# Point mutations in a minibinder against a bacterial DUF91 domain-containing protein

The target was a bacterial DUF91 domain-containing protein.

Target sequence: MPLFKKKENKLLQIKEKSNPLEKDIQEATEQNLNEIFGLDYISSEFQLNGLRVDTLCFNKESNSFVIIEYKKDKSFSVIDQGFAYLSLMLNHKADFLLEYNERNKNKSLSRESVNWEQSRVIFISPSFTVHQKAAINFKNLPLELWEVHYYDEDLIEYEQIEPFENSENIETVTGGNKLINCELRNAISV

Starting binder sequence: DKEEAKRILEEALERTKELAEEADENGSEEAARLALAVSMFIMEFVMNHLGADDFIEIFIRFQ

Predicted complex (target, then binder):
């Protein structure tokens, strides 16, 4: 989509830049989480059970943890990795609480105050494939896809990819949406 | 045998990755939906029969 800067009676095109390094996207996002997503930053590169969480965030409006992952690799499965990260949060709640409390020494978060049903995973990438985009067509999935685009004039665009209007049939095809919601509910009741 | 079950599931995940790649090459939403349905079935099986730690290991570390 062409973007223009208006100066009097002239339009000057602001051109899109080539894709930035993943670490540059992560740094810009982590420094502006409140402005972009309304999220509070907890930590970067959180290590747990030999796995690495790129950005760990907290949503104080929903009292829930949010994981943000930055991807340039076109071969990953959004649904598989998204639910693996959700499972990491729901099965290691004490570790996530500890990480929050160590980073926020003046504020303590109890296990009971966290709404684990609102846990989410956000994927950020310059682009997504057809298969990756299809994953967000499931209702009530706690997964989000966000495209990031860099432009001249120090402009950065964050755009959420929205599901298709025909997503109502996904529940019939997958059946698993209801089962996955049950698994999240069961994990919270432990 | 748990290690044999993991090996079989990892092979199945490799096949679903091939389906996803074909869907992307052809721009096929139908093939993408099929690959997603297979992934959801495998995910449900792992959660119900192997447990959460195996779920995390299989789905995060599988490339």
């Amino acid at each position: 989509m062409p973007l223009f800067k208006k100066k009097e009676n002239k339009l000057l095109q602001i051109k899109e830049k080539s894709n930035p390094l993943e670490k540059d996207i992560q740094e810009a996002t982590e420094q502006n989480l409140n402005e972009i997503f309304g999220l509070d930053y907890i930590s970067s590169e959180f290590q747990l059970n030999g796995l690495r969480v790129d950005t760990l965030c907290f949503n104080k409006e929903s009292n829930s943890f949010v994981i943000i992952e930055y991807k340039k690799d076109k071969s990953f499965s959004v649904i598989d990795q998204g639910f693996a990260y959700l499972s990491l949060m729901l099965n290691h709640k004490a570790d996530f609480l500890l990480e929050y409390n160590e980073r926020n020494k003046n504020k303590s978060l109890s296990r009971e105050s966290v709404n684990w049903e609102q846990s989410r995973v956000i994927f950020i990438s310059p682009s997504f494939t057809v298969h990756q985009k299809a994953a967000i067509n499931f209702k009530n999935l706690p997964l989000e896809l966000w495209e990031v685009h860099y432009y001249d004039e120090d402009l950065i665009e964050y755009e959420q990819i929205e599901p298709f209007e025909n997503s109502e049939n996904i529940e019939t095809v997958t059946g698993g949406n209801k089962l996955i919601n049950c698994e999240l509910r069961n994990a919270i009741s432990v | 045998d748990k290690e044999e079950a993991k090996r079989i599931l990892e092979e199945a995940l490799e096949r679903t990755k091939e389906l996803a790649e074909e869907a992307d090459e052809n721009g096929s939403e139908e093939a993408a939906r099929l690959a997603l349905a297979v992934s959801m079935f495998i995910m449900e099986f792992v959660m119900n029969h192997l447990g959460a730690d195996d779920f995390i290991e299989i789905f995060i570390r599988f490339q």

All structures and binding effects described here were computed rather than measured.

## F59K

With F59K, the binder's predicted affinity for the target fell sharply. Phe59, in the binder's third helix, had rested against the target's Asp80, whereas the lysine variant could not be placed reliably. An opposite charge near the aspartate was apparently no substitute for the aromatic ring.

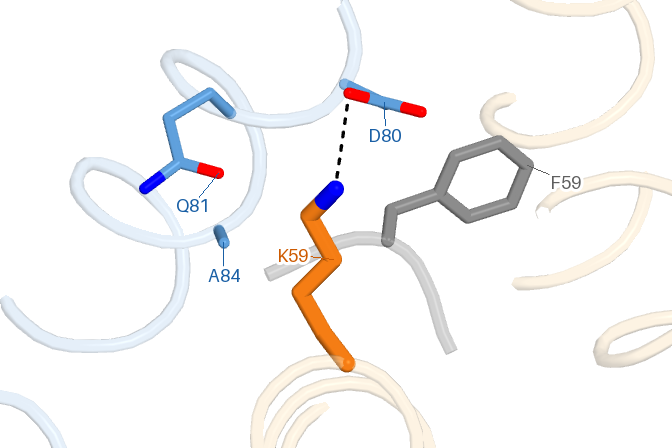
F59K near the target's Asp80, Gln81 and Ala84, with the old side chain gray, the new one orange and target residues blue. Here and below, any dashes link polar atoms that lie close in one sampled model; the text follows the consensus of the predictions, so the two can differ.

## S39P

The next trial concerned S39P, which was predicted to hurt binding severely. Ser39, in the second helix, had only grazed the target's Asp80, yet proline left no dependable model of the complex. Lacking a backbone amide hydrogen, it may have distorted the helix.

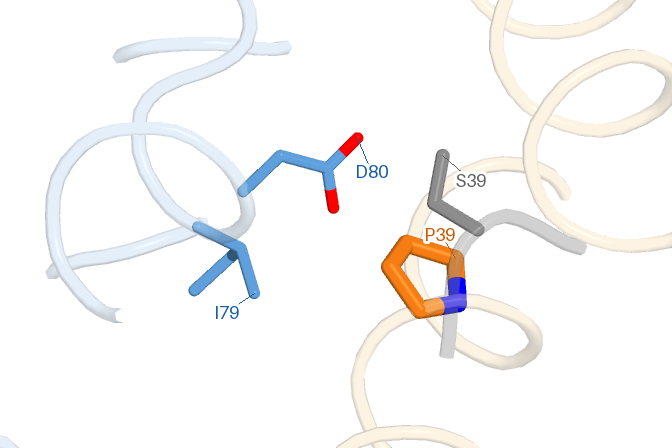
S39P beside the target's Ile79 and Asp80.

## F55K

F55K made the binder bind far worse in the calculations. Phe55, in the third helix, had lain against the target's Phe83, Ala84 and Ser87; with lysine, the binding mode became uncertain. A flexible, charged chain probably suited this largely nonpolar patch poorly.

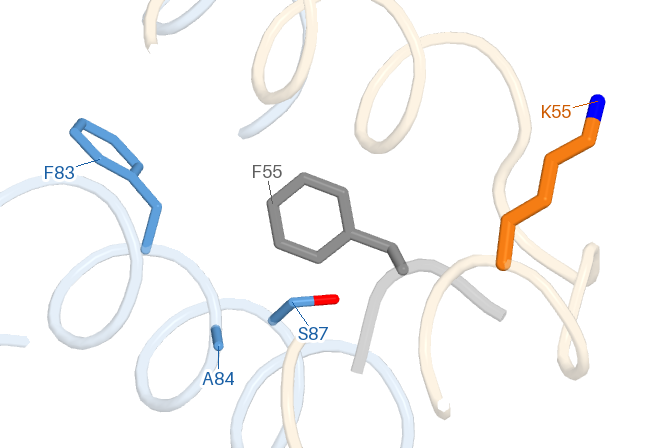
F55K, laid onto the earlier design's pose, with the target's Phe83, Ala84 and Ser87.

## I60V

With I60V, predicted affinity stayed about where it was, and isoleucine was retained. Ile60, in the third helix, had touched the target's Leu51, Ala84 and Tyr85, while the shorter valine reached only Leu51. The lost contacts, including that of binder Glu29 with target Phe164, seemed dispensable.

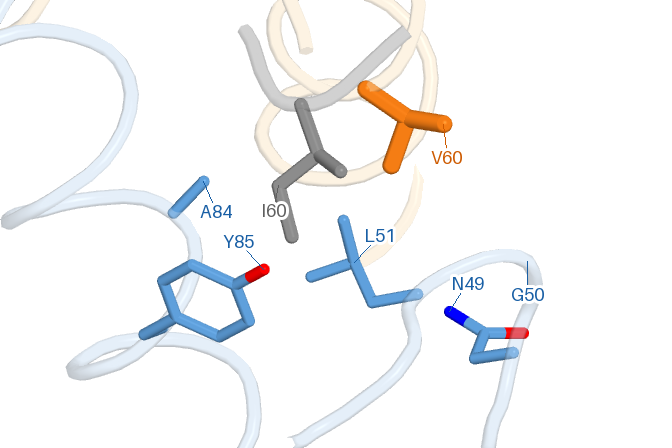
I60V near the target's Leu51, Ala84 and Tyr85.

## A32H

The mutation A32H was expected to hurt binding badly. Ala32, in the second helix, had sat against the target's His131, and the variant found no convincing position. The imidazole ring was probably too bulky for a space that a methyl group had filled.

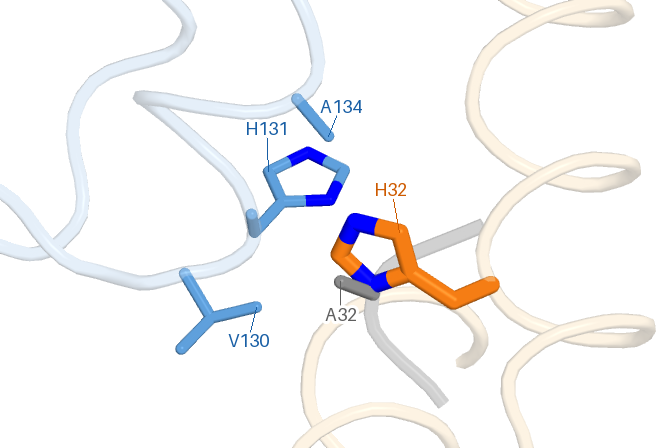
A32H with the target's Val130, His131 and Ala134.

## D24E

D24E made the modelled binder bind far worse. Asp24, in the first helix, had hydrogen-bonded to the target's Thr129 and to the backbone of Val130 and His131. Glutamate gave no trustworthy complex despite its identical charge, suggesting that these bonds required the shorter reach of aspartate.

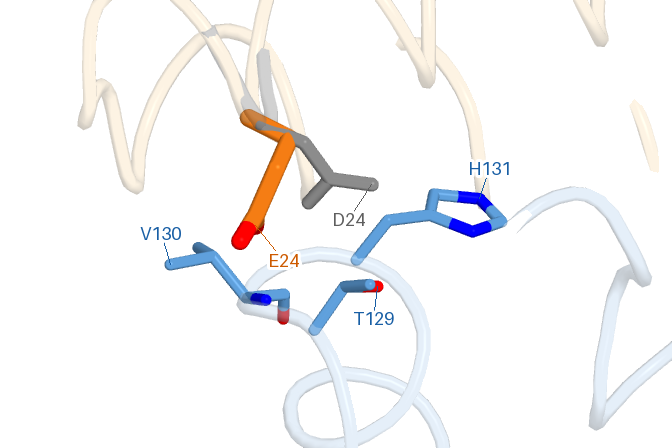
D24E, laid onto the earlier design's pose, with the target's Thr129, Val130 and His131.

## I60L

With I60L, computed affinity was essentially unchanged, so the starting sequence remained the best design so far. Leucine preserved the contacts with the target's Leu51, Ala84 and Tyr85, although binder Glu29 again left target Phe164. Position 60 appeared to tolerate differently shaped aliphatic side chains.

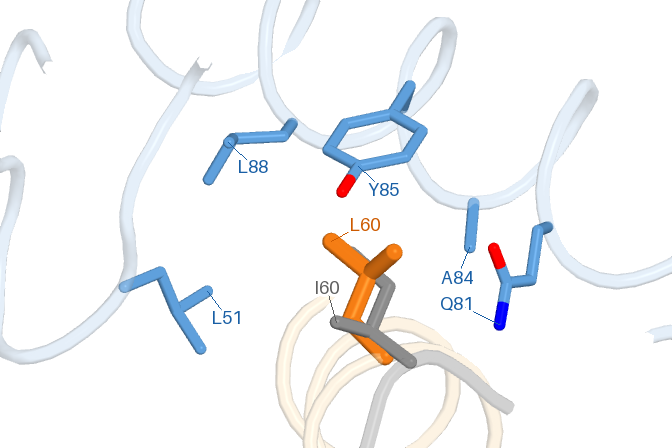
I60L near the target's Leu51, Ala84 and Tyr85.

## M40R

The following trial introduced M40R, which was predicted to harm binding greatly. Met40, in the second helix, had nestled against the target's Ile79 and Ile180, but the arginine variant could not be docked with confidence. Burying a charge among these hydrocarbon side chains was probably costly.

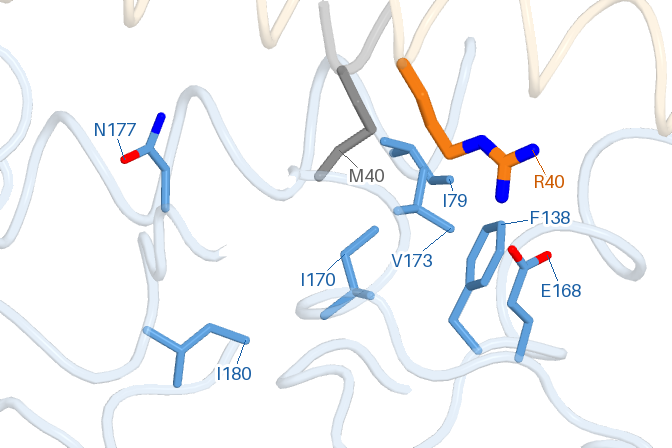
M40R with target residues including Ile79, Phe138 and Ile180.

## F55Y

F55Y made the binder bind better in the calculations, and this variant became the best design so far. The ring lost contact with the target's Ser87 but stayed against Phe83 and Ala84, while the new hydroxyl hydrogen-bonded to the backbone of Asp80, a plausible source of the gain. Elsewhere, binder Asp53 gained a hydrogen bond to target His92, and binder Asp24 and Met40 met target His131 and Leu141, respectively.

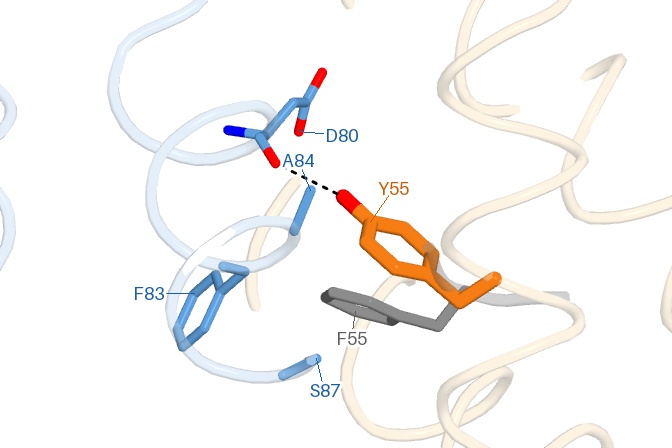
F55Y with the target's Asp80, Phe83, Ala84 and Ser87.

## F59R

With F59R added to the Tyr55 design, predicted affinity dropped steeply. Phe59 had been touching the target's Leu51, Asp80, Gln81 and Ala84, and arginine left the binder's placement unresolved. Together with the lysine result, this suggested that the site valued nonpolar coverage over charge pairing.

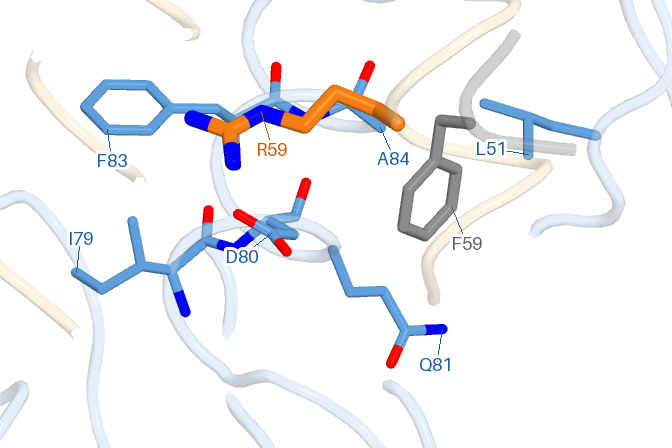
F59R, laid onto the earlier design's pose, with target residues including Leu51, Asp80, Gln81 and Ala84.

## L36I

The next mutation, L36I, was predicted to help binding greatly and joined F55Y in the best design so far. In the second helix, isoleucine kept leucine's contacts with the target's Ile79, Ala134, Ala135 and Phe138, but not His131. Binder Thr16 gained a hydrogen bond to target Asp80, and binder Ser39 met target Ile79 as binder Met40 left it; binder Asp24 lost its packing against target His131. Branching closer to the backbone may have let the helices settle more favorably.

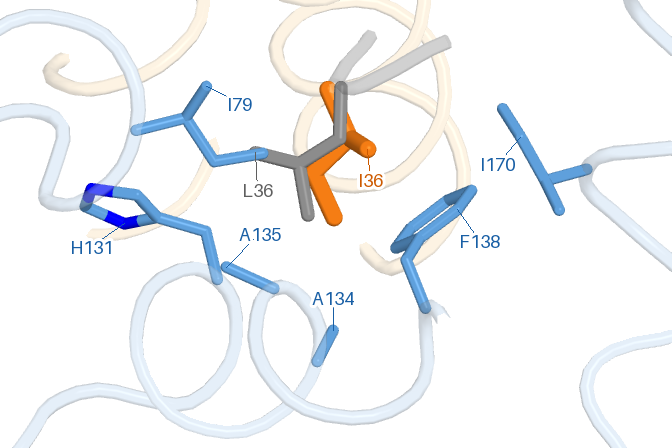
L36I with target residues including Ile79, Ala134, Ala135 and Phe138.

## M43I

M43I left modelled binding much the same and was not kept. Met43, in the second helix, had touched the target's Ile79 and Phe83, whereas isoleucine touched only Phe83. Binder Asp24 lost its hydrogen bond to target Thr129, and binder Met47 left target Ala187. New contacts of binder Phe41 with target Leu184 and Ile188 may have compensated.

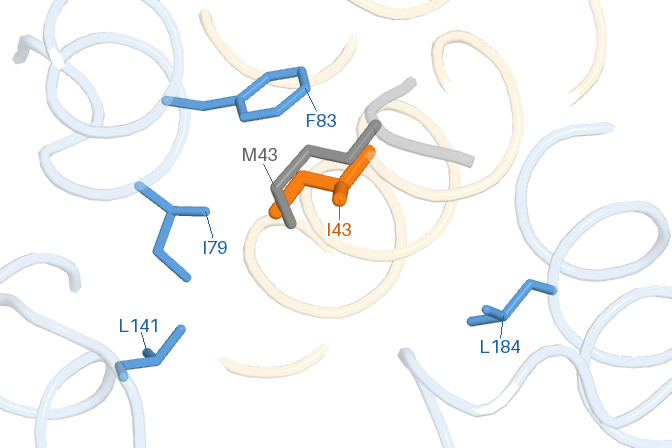
M43I near the target's Ile79, Phe83 and Leu184.

## S39G

With S39G, expected affinity fell substantially. By this stage, Ser39 hydrogen-bonded to the target's Ser77 and Asp80 and leaned against Ile79; glycine merely brushed Asp80. Binder Met47 and Asp53 also lost contacts with target Ala187 and Asn49, respectively. The missing hydroxyl and a more flexible helix could both have contributed.

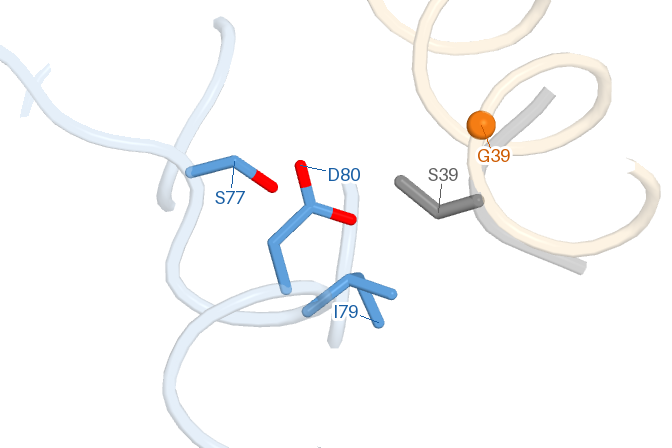
S39G with the target's Ser77, Ile79 and Asp80.

## F41W

A further trial examined F41W, which did not appreciably change predicted binding and was set aside. Neither ring at this second-helix position engaged the target consistently, so the larger one presumably had little to offer. Binder Thr16 lost its packing against target Asp80 without evident cost.

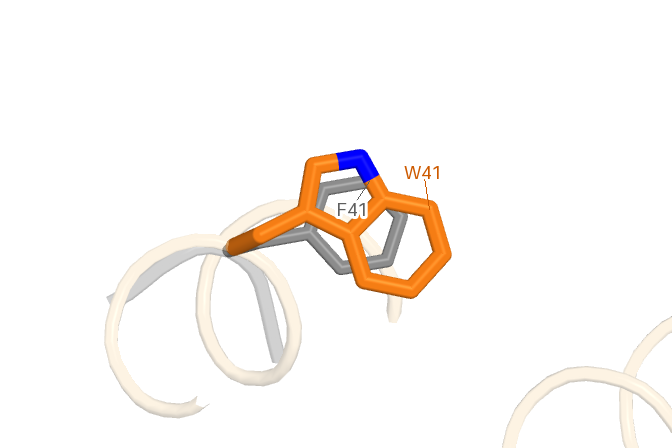
F41W, with no target residue close enough to be drawn.

## A37S

A37S made no clear difference to computed binding, and alanine was retained. Neither residue at this second-helix position held a lasting contact with the target, so the added hydroxyl apparently found no partner there.

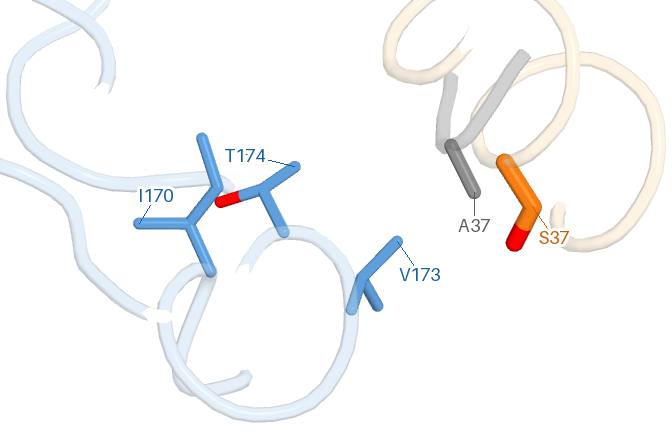
A37S with the target's Ile170, Val173 and Thr174.

## Y55I

With Y55I, predicted affinity declined markedly. Isoleucine kept neither tyrosine's hydrogen bond to the target's Asp80 backbone nor its contacts with Phe83 and Ala84. Binder Leu13 and Thr16 also parted from Asp80, and contacts gained with target His131 and Ile79 did not compensate. Hydrophobicity alone seemed insufficient without the reach and flat face of a ring.

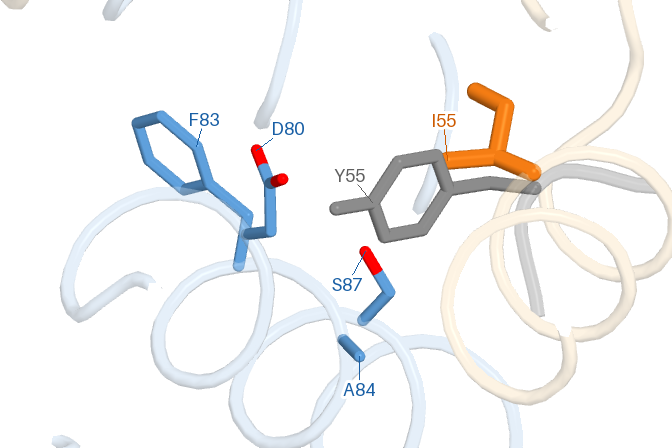
Y55I with the target's Asp80, Phe83, Ala84 and Ser87.

## R33Q

Another trial tested R33Q, which left predicted binding about the same and was not adopted. Arg33, in the second helix, had no persistent partner on the target, and glutamine only skimmed the target's Asn169. The positive charge therefore appeared unimportant for binding.

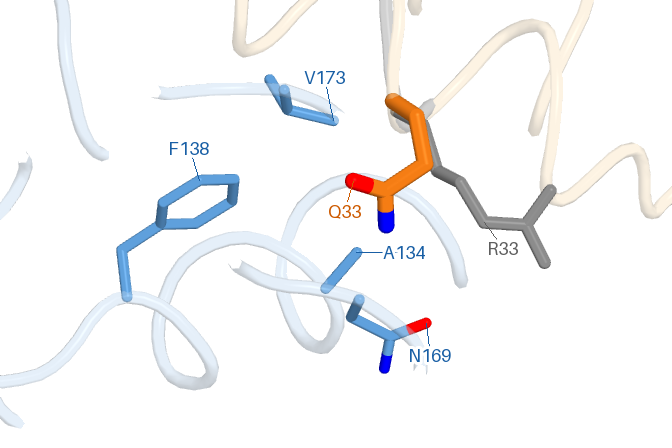
R33Q with the target's Ala134, Phe138, Asn169 and Val173.

## S39Y

S39Y made the binder bind far worse, as modelled. Where serine had hydrogen-bonded to the target's Ser77 and Asp80 and touched Ile79, tyrosine yielded no credible arrangement. It also carries a hydroxyl, but its ring was probably too large for the space.

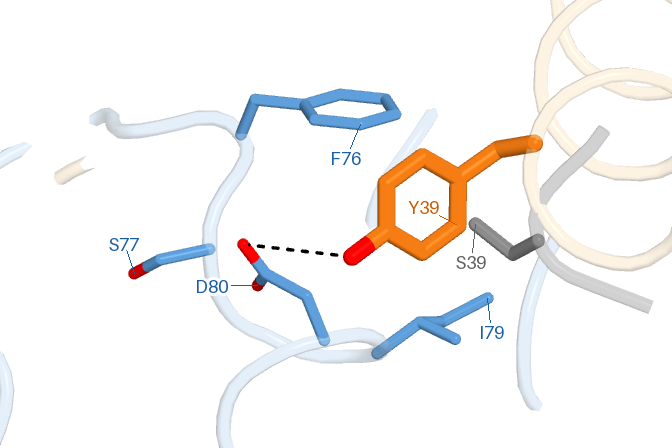
S39Y with the target's Phe76, Ser77, Ile79 and Asp80.

## The final design

The best design overall combined F55Y and L36I. It was predicted to bind far better than the starting design, with a confidently modelled interface.

Final binder sequence: DKEEAKRILEEALERTKELAEEADENGSEEAARLAIAVSMFIMEFVMNHLGADDYIEIFIRFQ

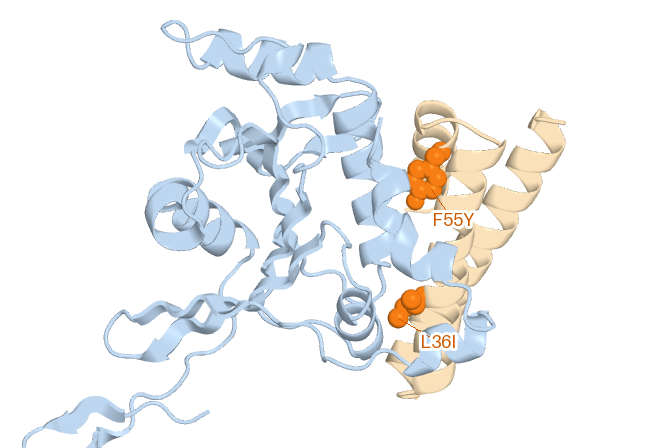
The final complex, with the target pale blue, the binder pale orange and the mutated side chains as orange spheres.

## What the predictions favor

The predictions favored nonpolar coverage of two target surfaces. Against the helix bearing Asp80, Phe83 and Ala84, they called for aromatic rings at binder positions 55 and 59, with tyrosine at 55 adding a backbone hydrogen bond. Against the target's Ile79, Ala134, Ala135 and Phe138, they preferred isoleucine to leucine at binder position 36.

Short side chains were favored at closely fitting sites: binder Ser39 beside target Ser77 and Asp80, binder Asp24 beside target Thr129 and His131, and binder Ala32 against His131. Binder positions 43 and 60 tolerated the aliphatic replacements tried, while the mutations at 33, 37 and 41 mattered little.

The predictions argued against positive charge at binder positions 40, 55 and 59, isoleucine at 55, longer or bulkier residues at 24, 32 and 39, and glycine or proline at 39.